Q: The target is the sulfurtransferase TusA: MTENQDTVLDVTGLTCPLPVLRAQKRLRELSPGVILRVLATDPIAAIDFPHFCHESGHELLESTKEDKILIFRIKCRSEKI

The starting antibody Fv, numbered sequentially along each chain, is: VH: QVQLVQSGAEVKKPGSSVKVSCKASGGTFNRYLISWVRQAPGQGLEWMGWIIPINGDTNYAQKFQGRVIITADESSNTAYMELNSLKSEDTAVYYCAKRGSPYALLVLGGGGHRFYIWGQGTMVTVSS VL: DIVLTQTPLSLPVSLGDQASISCRSSQSLLTGDGYSILHWYLQKPGQSPKLLIYKTSNRASGVPDRFSGSGSGTDFTLKISRVEAEDLGVYFCSQTDTYNLETFGAGTKLELK

Structure prediction before any mutation:
């Protein structure tokens, strides 16, 4: 655990598309620059989160796997003008 | 525009193994799910498994667990399916297919179908 | 495991006929977002399968509007309003379930009587 101050979202046990939809909802509640740490078990999340970050403008800082848990660190984008 | 090109037909003896390749051209497959599906002559489609090339995670159909190995090589944009301990009932055309995730289908709307591209198929014949 | 049951397995038609093919799932395919992730493919003789309908009712690019898909949950239908010679072949329904498995129906052969 390298970033204990991250806001944590646990979407383990959920399957595509729910992990990303939950992360999208949570990120709308966060201030720009806040880092969301997402924990997922669906292997398809490894495709979905990079795709979501690319399309939404949120920055994917890390995408890692520890045992069977996929971990994504997402920096909340600045609000569009 | 991404095309999947598979290796050529193979004739194998029972008990041997086969490894079929599936190369993506016109783009990369590291953000896609690659499925392997076979079709015995005159039969329907039978899912064997898939791989997520970006991290190497696989999921195999129970029927093939222990006999199938699916891999991907990002440097060559190629996925592989190896089937071991071949039997005559393994005679089939083997397809690779690029598939979108349920999330990609939901957010891409009319464009989502672009993630369902099939290779041309590889005939594998298992005979004595 | 999810089982997809197609009926009929063989559908003889004359050109110009309306055709209807059923696919029934052993479990609901309805997502939490209200969509059912059920696809239809057409495989013409000697060719690989091609996506026809995705997400129950969405036509793939280049698919004529005489093809329509409908249904929800466990019961799905593919209709062809006016069969043409190019429509002959085997139609498969397909799904991805919550366990990331892929399942195909056994196929329906659309053929001239």

All structures and binding outcomes here are predictions, with no measurements behind them.

Q: Are heavy I to M at position 52, S to F at 101 and Y to E at 103 predicted to weaken or strengthen binding?

A: Weaken. In the parent sequence, heavy I52 rests on target P43 and I47, S101 hydrogen-bonds to target D48, and Y103 lies against target P17, V20, D48 and F52. The variant has no reliable pose, but glutamate probably suits that largely nonpolar patch poorly, especially beside an aspartate.

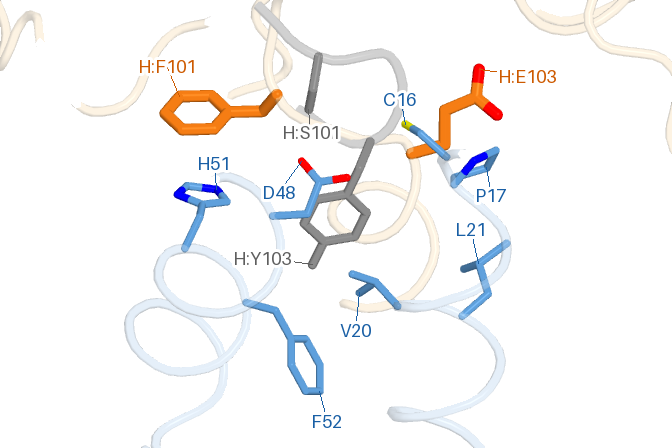
Heavy Y103E and S101F near target P17, D48 and F52, with old side chains gray, new ones orange and target residues blue. Only one of the repeated predictions is pictured each time, with dashes for its possible hydrogen bonds; the text follows the consensus of the predictions, so the two can differ.

Q: Is the interaction likely to be reinforced by heavy R to I at position 31, D to R at 57 and S to K at 101?

A: No, likely badly undermined. Heavy R31 only grazes the target, but D57 forms a salt bridge with target K65, which arginine could repel. Lysine also replaces the small serine bonded to target D48. The new placement is uncertain.

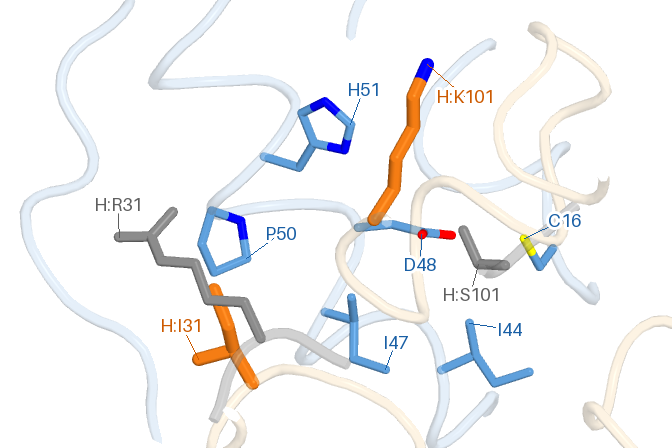
Heavy R31I and S101K overlaid on the parent pose near target I47, D48 and H51.

Q: In the model, do heavy Y to F at position 32, heavy A to G at 104 and light N to V at 100 tighten or loosen the complex?

A: They loosen it. The heavy residues only brush target I47 and H51, while light N100 hydrogen-bonds to target D42. Valine's side chain cannot make that bond, but without a dependable pose the cause stays open.

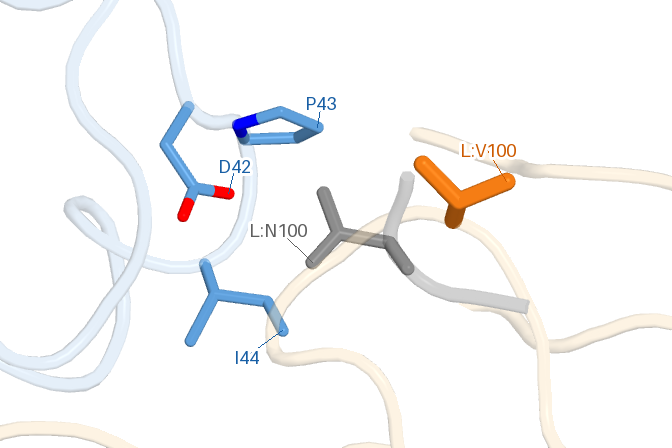
Light N100V overlaid on the parent pose near target D42, P43 and I44.

Q: What is predicted for heavy R to T at position 31, S to V at 101, P to V at 102 and A to H at 104?

A: Weaker binding, with no settled pose. Heavy V101 lacks a hydroxyl for target D48, and replacing P102, which sits on target C16, may reshape CDR-H3.

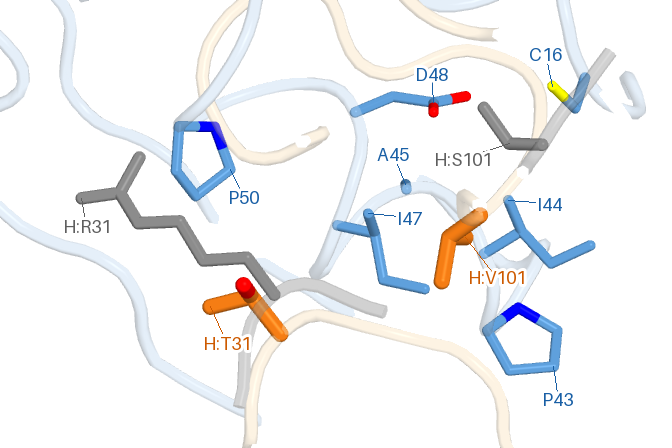
Heavy S101V and R31T overlaid on the parent pose near target I44, I47 and D48.

Q: Are heavy H to R at position 113 and light I to F at 37 likely to reinforce the interaction?

A: Yes, likely greatly reinforced, and both enter the parent sequence. Neither position holds a steady target contact before or after, though light D33 now meets target P17. The contacts hardly explain so large a gain; the loops may be better supported.

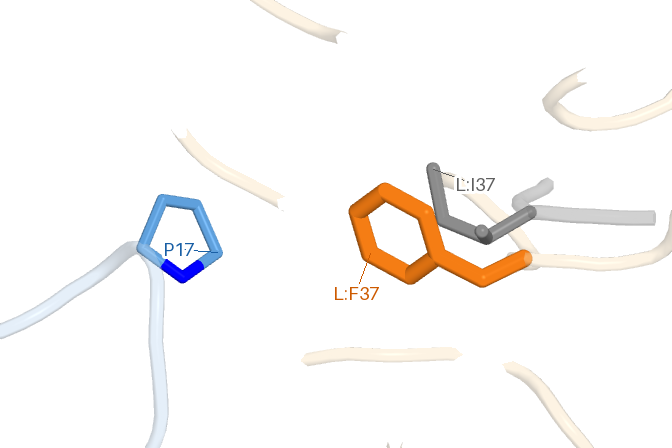
Light I37F near target P17.

Q: Do heavy I to Y at position 52, P to F at 102 and Y to G at 103 tighten or loosen the modelled complex?

A: They loosen it sharply, leaving no trustworthy pose. Glycine removes the ring that spans two target helices, from P17 and V20 to D48, H51 and F52. The two new aromatics may also crowd target P43 and C16.

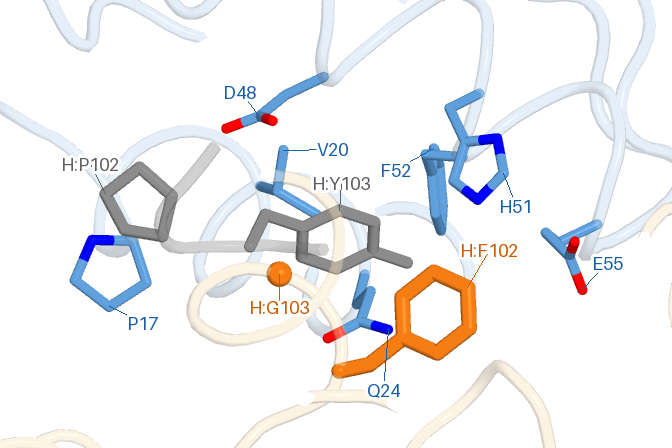
Heavy Y103G and P102F near target P17, V20, H51 and F52.

Q: Should heavy L to I at position 33, P to A at 102 and L to N at 108, with light T to V at 56, weaken or strengthen predicted binding?

A: Strengthen, and all four are kept. Heavy I33 still covers target I44 and I47, and A102 still meets target C16, so proline is dispensable there. Heavy N108 just reaches target H51, while light 56 remains without steady contact. Such similar contacts leave the gain unexplained.

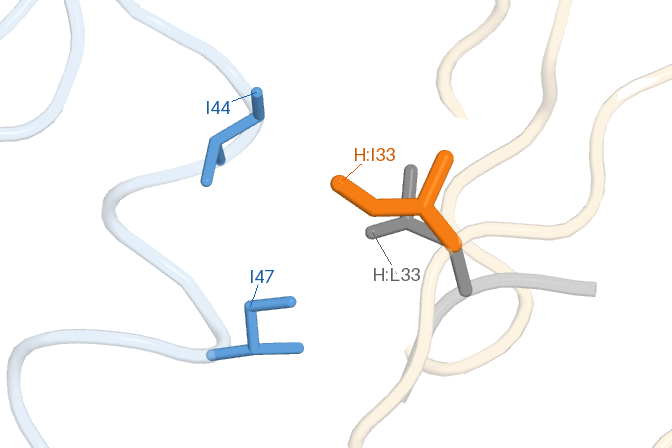
Heavy L33I beside target I44 and I47.

Q: Is reinforcement likely from heavy R to F at position 31, N to Y at 55 and S to W at 101?

A: No, the interaction is likely badly undermined. All three rings find contacts: F31 with target I47 and P50, Y55 with A46, K65 and L70, and W101 with I47 and H51. But the serine's bond to target D48 goes, although heavy A102's backbone supplies another, and heavy Y103 loses target P17 and H51. The added bulk seems to displace a better fit.

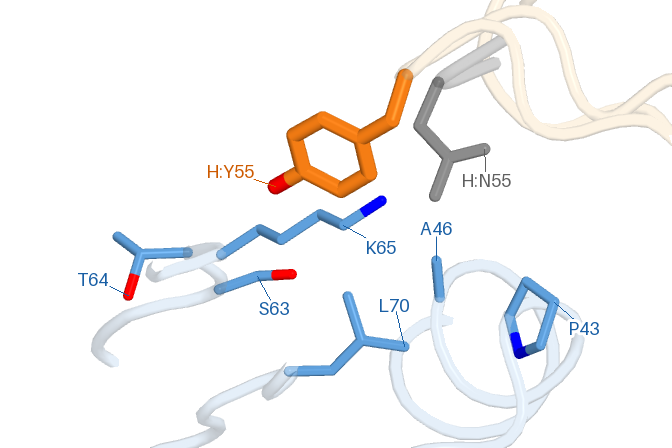
Heavy N55Y near target A46, K65 and L70.

Q: Does the modelled complex tighten or loosen with heavy G to L at position 100, light T to D at 31 and light N to V at 100?

A: It tightens, and these join the parent sequence. Light D31 gains contact with target L18. Neither new residue at 100 touches the target steadily, so light N100's bond to target D42 proves expendable here. Heavy R31, I54 and Y103 gain target H51, I47 and L21 respectively, suggesting a closer overall fit.

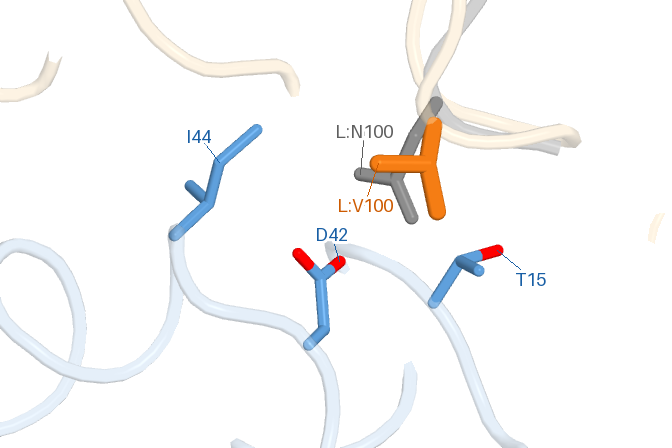
Light N100V near target T15, D42 and I44.

Q: Are heavy Y to F at position 32, Y to R at 103 and V to I at 107, with light F to Y at 37, expected to weaken or strengthen binding?

A: Weaken greatly, with no clear pose. Heavy 32 and 107 are peripheral, whereas light F37 by now rests on target P17. Arginine at heavy 103 probably cannot reproduce tyrosine's broad nonpolar packing, even with acidic target D48 nearby.

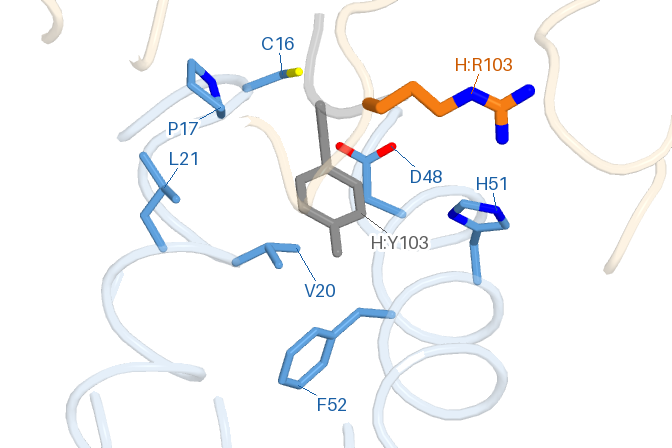
Heavy Y103R near target P17, L21, D48 and F52.

Q: Are heavy D to W at position 57 and light G to S at 32 likely to reinforce the interaction?

A: No, likely left about as is, so the parent sequence stays. Tryptophan trades the salt bridge for packing on target P43, K65 and L70. Serine hydrogen-bonds to target R22, which glycine only skimmed, while heavy I54 loses target I47. Gains and losses may cancel.

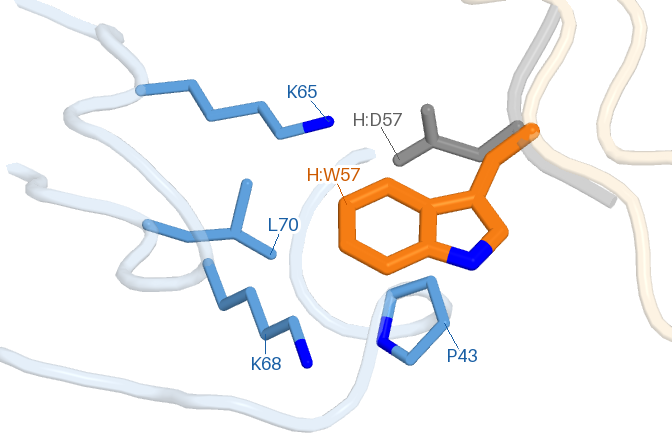
Heavy D57W near target P43, K65 and L70.

Q: In the model, do heavy I to L at position 33 and R to Q at 99, with light T to S at 98 and V to N at 100, tighten or loosen the complex?

A: They loosen it severely. Two restore starting residues. Heavy I33 covers target I44 and I47, heavy R99 grazes I44, and light T98 makes a backbone hydrogen bond with target T15. Serine could keep such a bond, and no reliable pose reveals what fails.

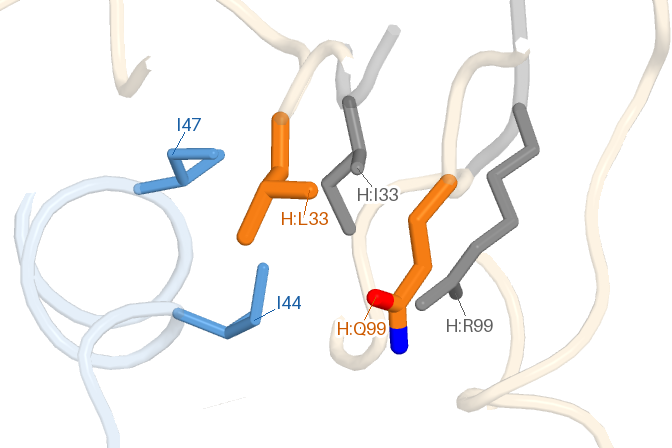
Heavy I33L and R99Q near target I44 and I47.

Q: What is expected from heavy R to I at position 31, I to L at both 52 and 54, and Y to F at 103?

A: Much weaker binding, with uncertain placement. Heavy R31 lies on target H51, and the isoleucines cover target P43, I44 and I47. Leucine branches differently and phenylalanine lacks the hydroxyl, so exact shape or polarity may matter beyond hydrophobicity.

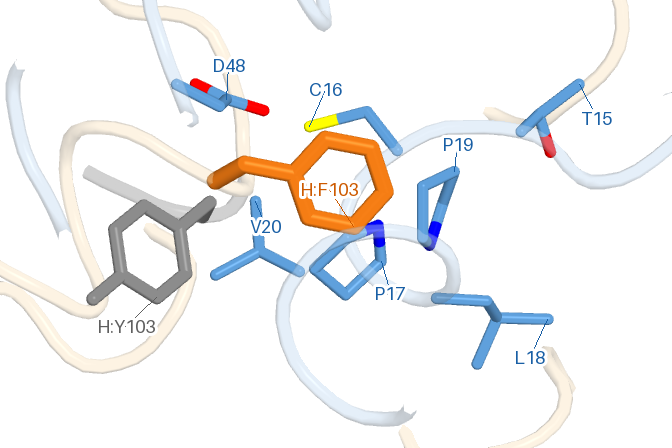
Heavy Y103F overlaid on the parent pose near target P17, V20 and D48.

Q: Is the interaction likely to be reinforced by heavy R to G at position 99, A to R at 104 and L to V at 106?

A: No, likely severely undermined, and the pose is unresolved. Shorter valine may lose leucine's reach to target P17, arginine may crowd target H51, and glycine may slacken CDR-H3.

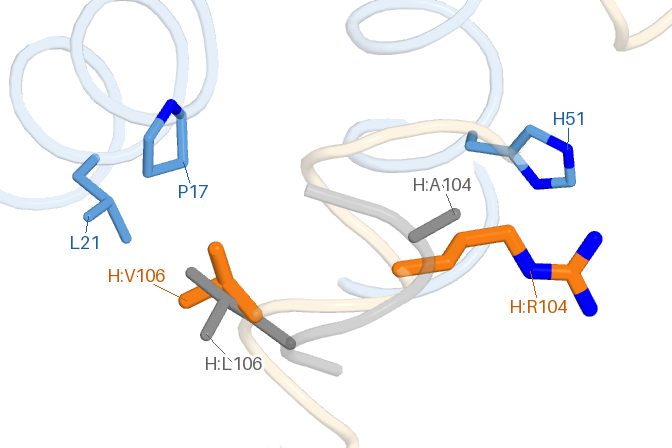
Heavy L106V and A104R near target P17, L21 and H51.

Q: Do heavy I to L at position 52 and Y to Q at 103, with light D to E at 31 and T to H at 98, tighten or loosen the modelled complex?

A: They loosen it greatly. All four parent residues touch the target, including light D31 at L18 and light T98 at T15. Losing the tyrosine ring is a plausible cause, though there is no firm pose to confirm it.

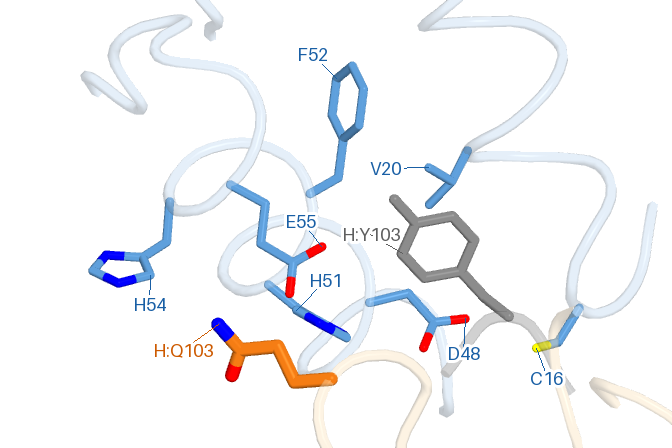
Heavy Y103Q overlaid on the parent pose near target V20, D48, H51 and F52.

Q: Are heavy D to S at position 57 and light D to N at 97 predicted to weaken or strengthen binding?

A: Weaken greatly. Serine loses the salt bridge to target K65 and only skims P43, offering little of tryptophan's replacement packing. Light 97 loses its backbone bond with target T15 and just grazes C16. Heavy R31, heavy I54 and light D33 also lose packing, suggesting a wider shift.

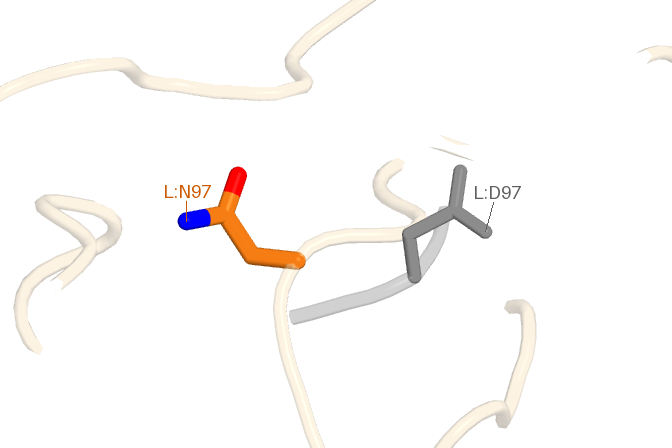
Light D97N, with the parent overlaid on the new pose and no target residue close enough to draw.

Q: Which design comes out best?

A: The parent sequence carrying heavy L33I, G100L, P102A, L108N and H113R and light T31D, I37F, T56V and N100V. It is predicted to bind far better than the start, with a confidently modelled interface: VH: QVQLVQSGAEVKKPGSSVKVSCKASGGTFNRYIISWVRQAPGQGLEWMGWIIPINGDTNYAQKFQGRVIITADESSNTAYMELNSLKSEDTAVYYCAKRLSAYALLVNGGGGRRFYIWGQGTMVTVSS VL: DIVLTQTPLSLPVSLGDQASISCRSSQSLLDGDGYSFLHWYLQKPGQSPKLLIYKVSNRASGVPDRFSGSGSGTDFTLKISRVEAEDLGVYFCSQTDTYVLETFGAGTKLELK

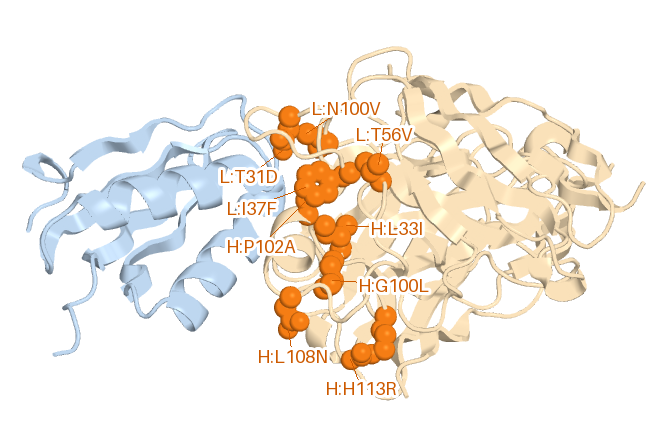
The final complex, with the target pale blue, the binder pale orange and substituted side chains as orange spheres.

Q: What does this target want from a binder?

A: The predictions favor tyrosine at heavy 103, spanning target P17, V20, L21, D48, H51 and F52, with a small hydrogen-bonding serine at heavy 101 and a compact residue at 102. Nonpolar heavy I33, W50, I52 and I54 cover target P43, I44 and I47, while heavy L106 and light F37 meet P17.

At the edges, they favor acids facing basic residues: heavy D57 with target K65, and light D33 with target R22. Tryptophan at heavy 57 appears tolerable alongside light S32. Light D97 and T98 hold target T15 through backbone hydrogen bonds.

They disfavor replacing heavy Y103 or S101, or adding aromatic bulk simply to gain contacts. Every trial combines substitutions, so these preferences are inferences rather than isolated effects.